The target was RNA polymerase sigma-E factor, possibly just one domain of it: MDSVAEREFLEFARTRTVALLRSAYALSGQQQSAEDLVQAALAKTAASWRRIRTDPEPYARKVLYHEFASWWRRRSTHETPTGALPDRLAPDSTTASTMRLVLYGGLSRLGHRQRAVLVLRYLEDRSEREVAEILGCRPGTVASQTSRALARLRVVAPELRELLDAEGVGP

The starting binder was a nanobody: QVQLQESGGGLVQAGGSLRLSCAVSGITVSSASMYWYRQAPGKQRELVAIIRRDGRIAYADSAKGRFTISRDNTKNTVYLQMDNLKPEDTAVYYCNANKNGYDYWGQGTQVTVSS

Backbone model:
Amino acid sequence: MDSVAEREFLEFARTRTVALLRSAYALSGQQQSAEDLVQAALAKTAASWRRIRTDPEPYARKVLYHEFASWWRRRSTHETPTGALPDRLAPDSTTASTMRLVLYGGLSRLGHRQRAVLVLRYLEDRSEREVAEILGCRPGTVASQTSRALARLRVVAPELRELLDAEGVGP
Amino acid sequence: QVQLQESGGGLVQAGGSLRLSCAVSGITVSSASMYWYRQAPGKQRELVAIIRRDGRIAYADSAKGRFTISRDNTKNTVYLQMDNLKPEDTAVYYCNANKNGYDYWGQGTQVTVSS
């Protein structure tokens, strides 16, 4: 990678790392794993920098999601379900929404694809169309996967049903 | 109830400029991810520009260097300044807000660029 591309990539990384870390922490539930996931995603984005013809942020997201799926498959040998969010990874919320509390309380009980959909839709407030681009599917698929993820959450985290109902979030 | 109302579209000569507005009620524009999309006849709706809650901005390749997204939190309004317009920019332009898992859409405003 030449010096111009390197400077462009470093500026991208400087401006996006915190947001990527928030996503990675919401996905993995562990600070060390989140840092490893982001480092891997940024390294692969740097390697592909000259081939990225559009905004590199959606590409970096795709890579982060792929790294998370790989991490998920490996983690089955030493699971550590928490459900608690460290305070330092939620600094942009001056008022925690009930939906954010529901998600952090239940994300650890969902599979990797269901976590990804809920993180992108509810924690990052990305449109269905943008999430579809990141996940490589149609916007209608994002809507149905969101509905299935919330339905699964009601099954695997029944203590959150009242909070989900209070938010008017369904299936 | 959340409502998005686009305005500022119209007919303009190639090379000209237009400023689109999206007036928002029911949510605060700084609390949502705000998008401009456009749809030309017979084509799929495509992304034009994003301004995220934290103020980060992104553009589609077709918009870079010619279009500028901004927001005014006091007026609860999002803007799209479109300069050096080309006939291929002819489309209905839609404002979109995403907050807390919901997509909100305006009804769109027509932009027509004549050669």

The site centred on the target's Arg121 to Glu130, where a short loop of Asp125, Arg126 and Ser127 ran between helical segments, with Arg16 and Glu57 nearby. All three CDRs and part of the nanobody framework reached this highly charged surface. Residues are numbered sequentially along each chain, without an antibody scheme. Every structure and binding effect here was predicted by computer, and none was measured. Each candidate was built on the best design so far, the baseline, and compared with it.

The first candidate changed the binder's Asn100 to Met and Tyr102 to Trp, and ranked far lower. In the baseline, the backbone of Asn100 hydrogen-bonded to the target's Asp125, and Tyr102 to the backbone of its Gly168. Two larger, greasier side chains may have disturbed CDR3, but the variant could not be placed reliably, so its contacts were unknown.

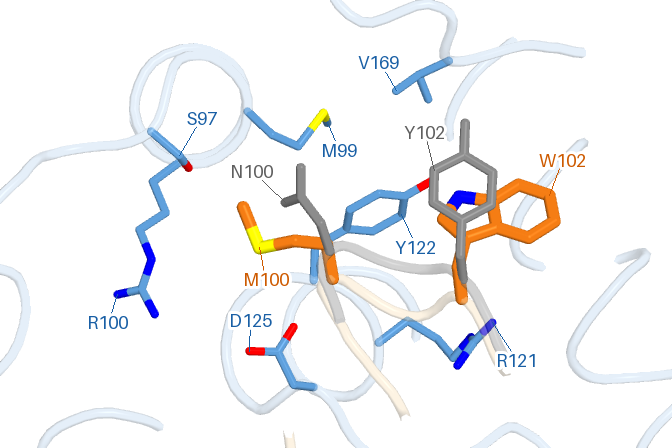
Asn100 to Met and Tyr102 to Trp, overlaid on the baseline pose near the target's Arg121 and Asp125, with old side chains gray, new ones orange and target residues blue. Dashes in these pictures mark polar contacts in a single prediction; the description keeps to bonds found in a majority of the models.

Changing Ile50 to Gly and Arg56 to Ser in CDR2 lowered the ranking. Ile50 had only grazed the target's Glu130, while Arg56 lay against its Arg16 and near its Arg126, both of like charge. No dependable pose emerged. Any relief from repulsion may have been outweighed by losing isoleucine's structural support.

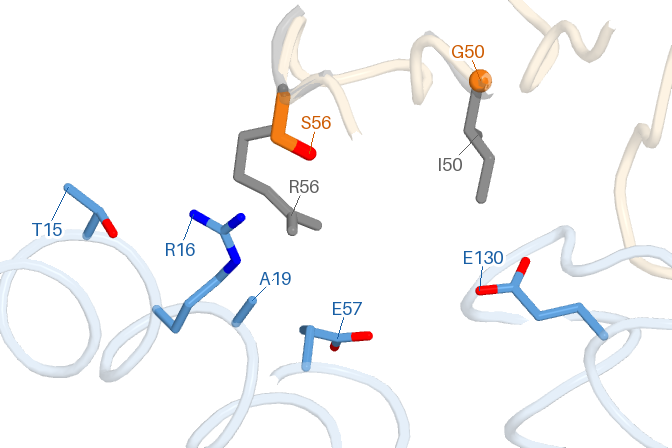
Ile50 to Gly and Arg56 to Ser, overlaid on the baseline pose by the target's Arg16 and Glu130.

With the binder's Arg53 changed to Ser and Lys99 to Tyr, the design ranked much lower. Arg53 had formed a salt bridge with the target's Asp125, which Lys99 just brushed. The new arrangement was uncertain, but removing two positive charges beside an aspartate plausibly hurt.

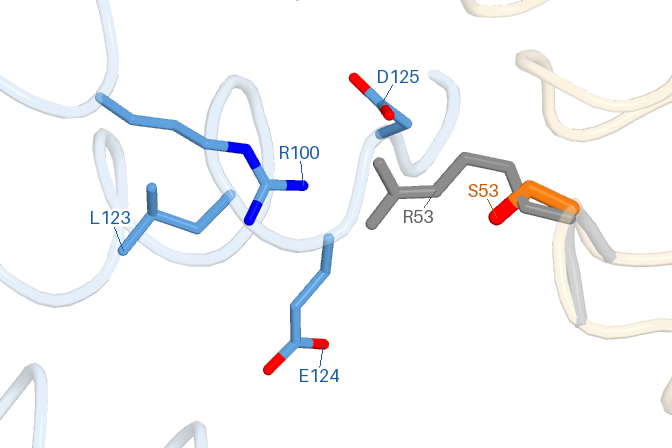
Arg53 to Ser, overlaid on the baseline pose near the target's Arg100 and Asp125.

Tyr35 to Glu with Gly101 to Ala brought a steep fall in rank. Tyr35, in CDR1, had rested against and hydrogen-bonded to the target's Ser127 and Glu130, and the backbone of Gly101 had bonded to its Arg121. Glutamate might repel Glu130 and alanine might restrict CDR3, though no trustworthy structure showed either effect.

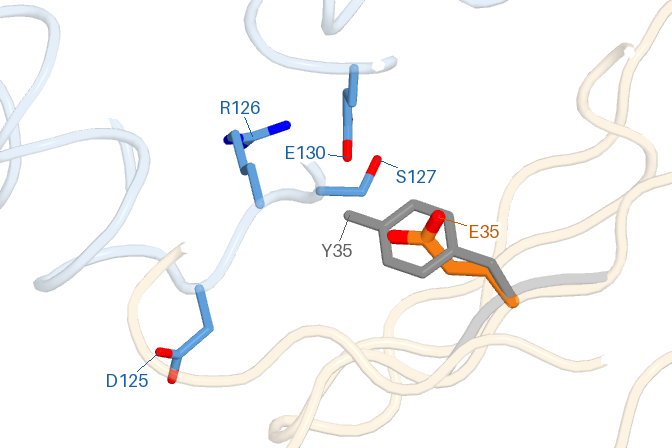
Tyr35 to Glu, overlaid on the baseline pose beside the target's Ser127 and Glu130.

Asn98 to His, on its own, ranked lower. This CDR3 asparagine had nestled against the target's Asp125, Arg126 and Ser127, hydrogen-bonding to the backbone of Arg126. The pose became doubtful, perhaps because a ring was too bulky there.

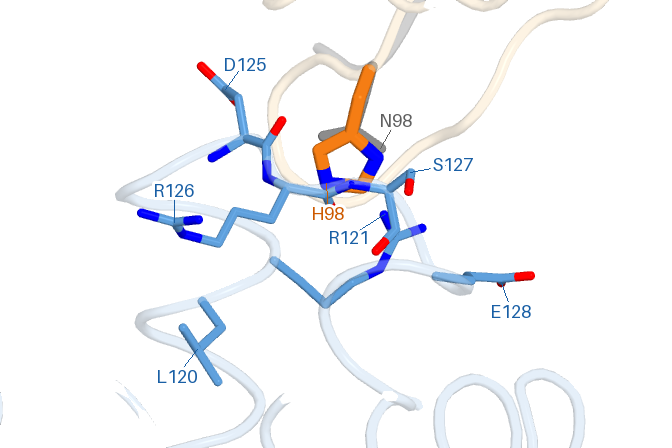
Asn98 to His, overlaid on the baseline pose against the target's Asp125 to Ser127.

The single substitution Asn100 to Thr also ranked lower. The original bond to the target's Asp125 came from the backbone, which threonine could equally supply. With the binder's placement unresolved, the contacts did not explain the drop.

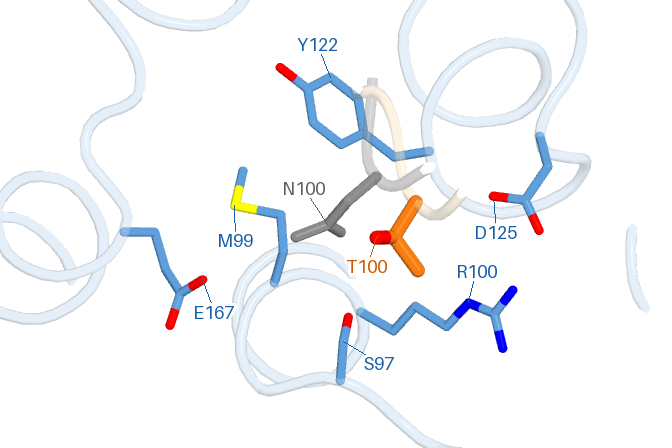
Asn100 to Thr near the target's Tyr122 and Asp125.

Next came Gly101 to Phe with Asp103 to Ser, which ranked far lower. Asp103 had made a salt bridge to the target's Arg121, touched Ser127 and bonded to the backbone of Glu128. Serine could not supply that charge, and phenylalanine added bulk next to Arg121. Neither effect could be seen without a credible pose.

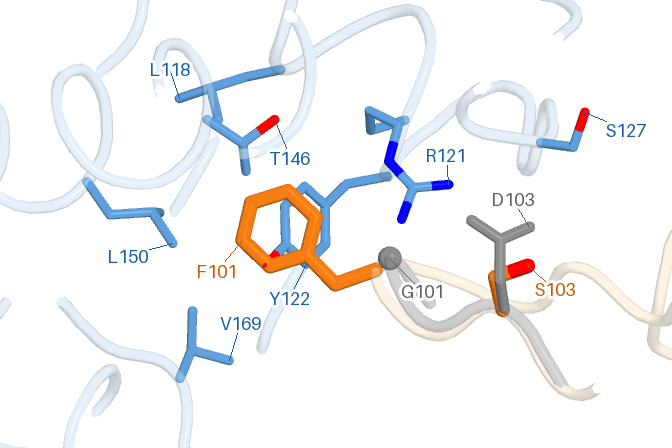
Gly101 to Phe and Asp103 to Ser, overlaid on the baseline pose around the target's Arg121 and Ser127.

Asn98 to Arg together with Asn100 to Trp landed below the baseline. Both asparagines had sat close to the target's Asp125 loop, and their large replacements may have crowded it, although the modelled complex was too uncertain to tell.

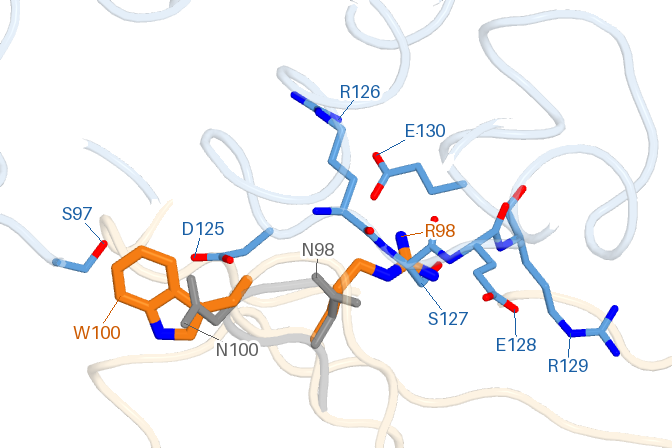
Asn98 to Arg and Asn100 to Trp, overlaid on the baseline pose along the target's Asp125 to Glu130.

Gly101 to Glu with Tyr102 to Arg ranked far lower. The old residues had bonded to the target's Arg121 and Gly168. A glutamate near Arg121 might look complementary, but no convincing pose formed, and room may have mattered more than charge.

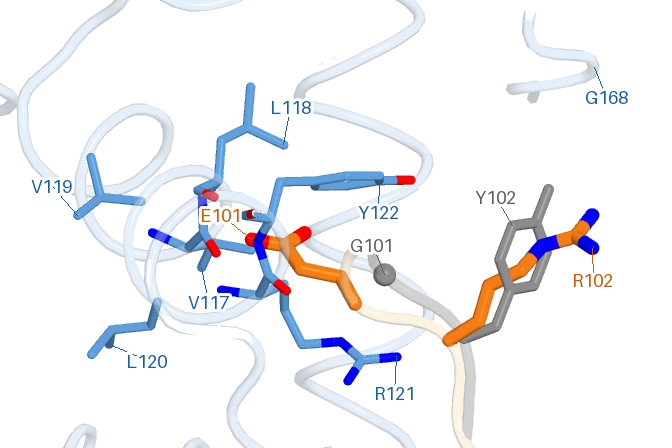
Gly101 to Glu and Tyr102 to Arg, overlaid on the baseline pose near the target's Arg121 and Gly168.

Gly101 to Phe was then tried alone, and ranked far lower, again without a settled pose. This substitution was therefore damaging even with Asp103 intact. Glycine probably let the binder's backbone approach the target's Arg121, through its small size or flexibility, an inference consistent with the alanine and glutamate candidates.

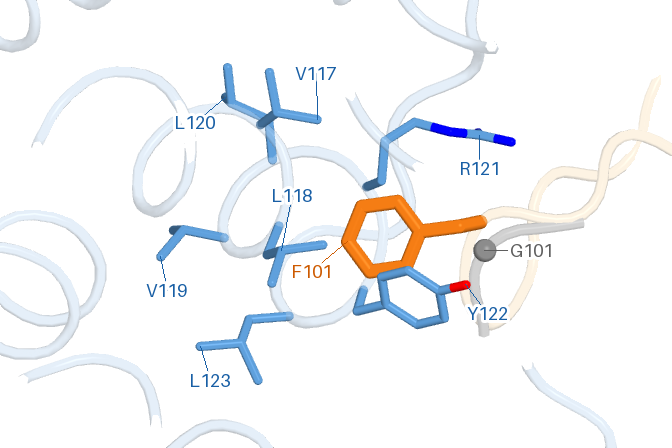
Gly101 to Phe, overlaid on the baseline pose beside the target's Arg121 and Tyr122.

For Asn100 to Asp with Tyr102 to Leu, the ranking dropped sharply. Aspartate put a negative charge where the backbone had bonded to the target's Asp125, and leucine lacked the ring and hydroxyl of the tyrosine that had reached Gly168. Either could have contributed, and the new contacts remained unclear.

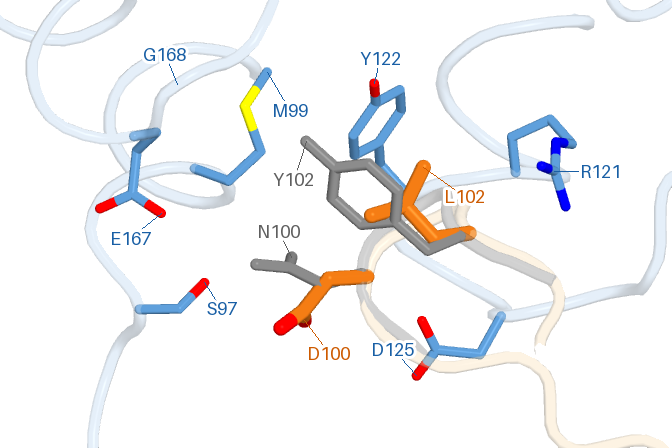
Asn100 to Asp and Tyr102 to Leu, overlaid on the baseline pose near the target's Asp125 and Gly168.

Arg52 to Glu with Lys99 to Asn ranked much lower. Arg52, in CDR2, had formed salt bridges to the target's Glu57 and Glu130, whereas Lys99 contributed little contact. The pose was unreliable, but an acid placed between two acids was a likely liability.

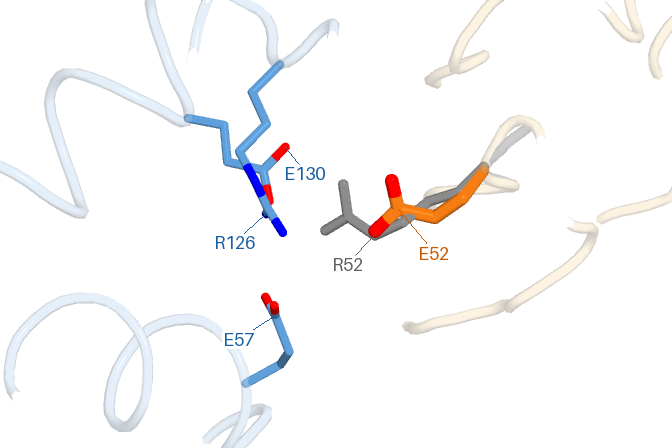
Arg52 to Glu, overlaid on the baseline pose among the target's Glu57, Arg126 and Glu130.

Changing the binder's Arg53 to Glu and Asn100 to Thr left the design far lower, with no well-defined complex. Both old residues had engaged the target's Asp125. Threonine alone had cost less, suggesting that turning a salt bridge into a repulsion added to the loss.

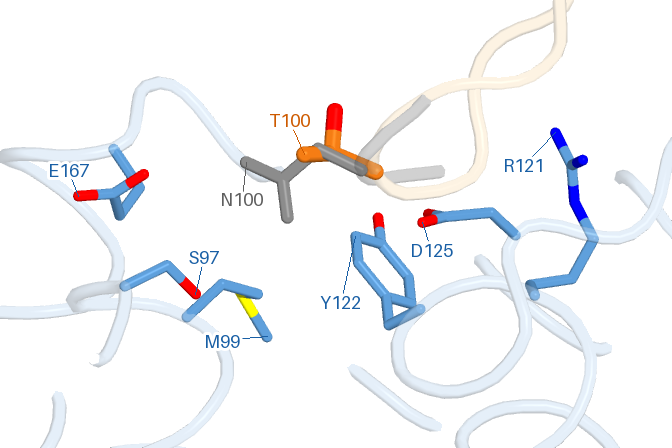
Asn100 to Thr, overlaid on the baseline pose near the target's Arg121 and Asp125.

Arg56 to Ala with Asn100 to Thr ranked higher and became the baseline. Alanine made only faint contact with the target's Arg16, removing a positive charge from beside Arg16 and Arg126, while Thr100 kept the backbone bond to Asp125. Since threonine alone had ranked lower, reduced repulsion was a plausible explanation. Alanine was never tested alone, however, and serine at 56 had not helped when paired with Gly50.

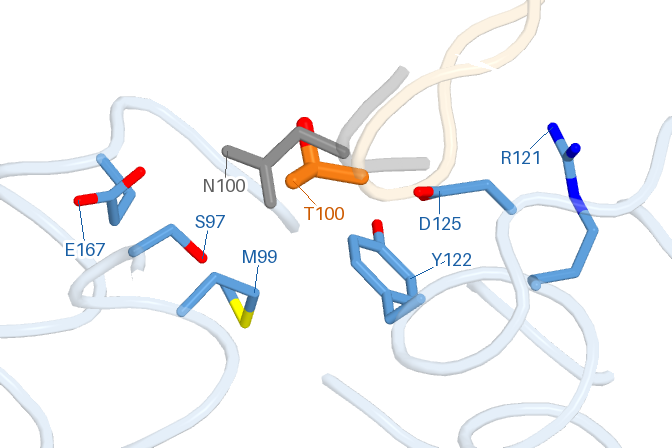
Asn100 to Thr beside the target's Tyr122 and Asp125.

On that new baseline, Asn98 to Ser ranked far higher and was carried forward too. Asparagine had by then been bonding to the target's Arg121 and leaning on Arg126 and Ser127. Serine instead sat against Ser127 and hydrogen-bonded to its backbone. Elsewhere, the binder's Arg53 gained close contact with Asp125 as its Ser33 lost some. A small polar residue seemed to fit this loop better, in keeping with the lower-ranked histidine and arginine candidates.

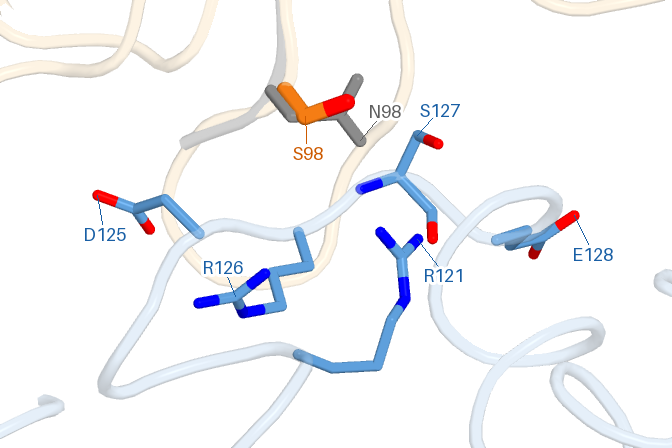
Asn98 to Ser by the target's Arg121, Arg126 and Ser127.

Ser33 to Thr with Tyr59 to Asn ranked about level, so the baseline stayed. In CDR1, threonine preserved serine's bond to the backbone of the target's Asp125. In CDR2, a glancing contact with the target's Asp55 became a hydrogen bond from the binder's backbone, with no evident net benefit.

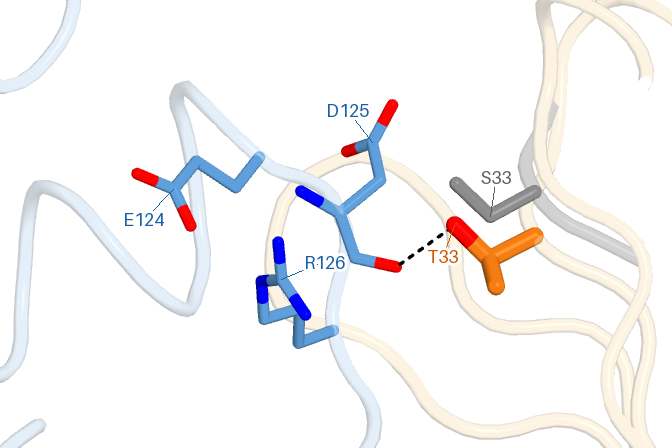
Ser33 to Thr next to the target's Asp125.

Ser33 to Gly left the ranking essentially unchanged and was not kept. The bond to the target's Asp125 disappeared, while the binder's Tyr35 gained contact with Arg126. That bond was apparently dispensable, or its loss was offset.

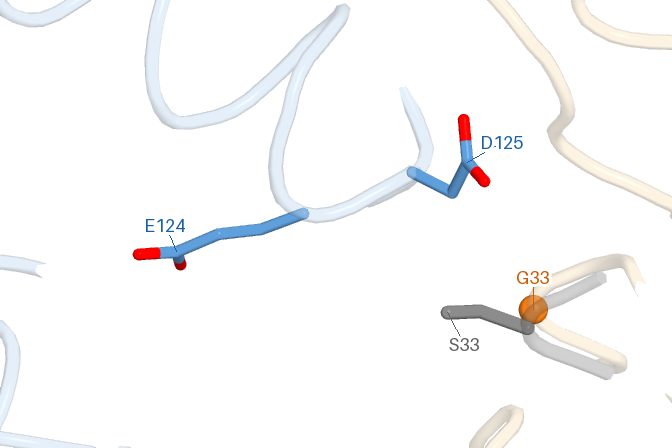
Ser33 to Gly near the target's Glu124 and Asp125.

Thr100 to Ser tied roughly with the baseline and was also left out. The backbone bond to the target's Asp125 persisted, and the binder's Lys64 gained one to the backbone of the target's Thr54. Threonine's methyl group seemed to matter little.

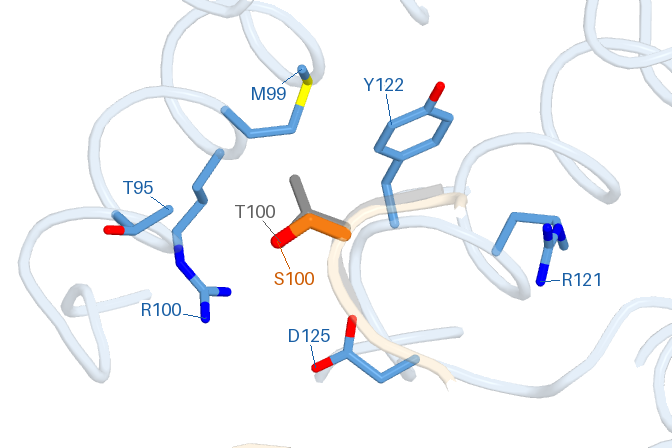
Thr100 to Ser near the target's Arg121 and Asp125.

The best design overall carried Arg56 to Ala, Asn98 to Ser and Asn100 to Thr: QVQLQESGGGLVQAGGSLRLSCAVSGITVSSASMYWYRQAPGKQRELVAIIRRDGAIAYADSAKGRFTISRDNTKNTVYLQMDNLKPEDTAVYYCNASKTGYDYWGQGTQVTVSS

It ranked far higher than the start, though its predicted interface was only moderately confident. In it, the binder's Asp54 also formed a salt bridge with the target's Arg16.

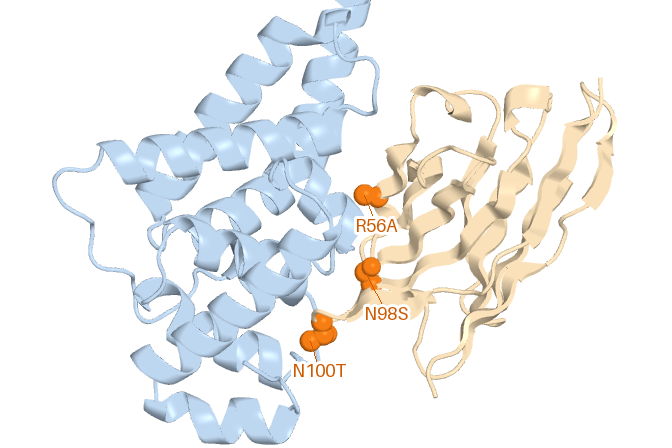
The final complex, with the target pale blue, the binder pale orange and the substituted side chains as orange spheres.

The predictions favored a binder that gripped the target's Arg121 to Glu130 with small residues and matched charges. The clearest preferences were serine at binder position 98, against Ser127, and glycine at 101, against Arg121. Threonine or serine served at 100 once Ala56 and Ser98 were present, and position 33 tolerated several small residues.

Paired substitutions gave less direct support for the rest: Arg52 facing the target's Glu57 and Glu130, the binder's Arg53 facing Asp125, Asp103 facing Arg121, Tyr35 on Ser127 and Glu130, Tyr102 retained, and a small neutral residue at 56 near Arg16. The predictions disfavored bulk at 98 and 101, and candidates that placed acids against the target's Asp125 or Glu130.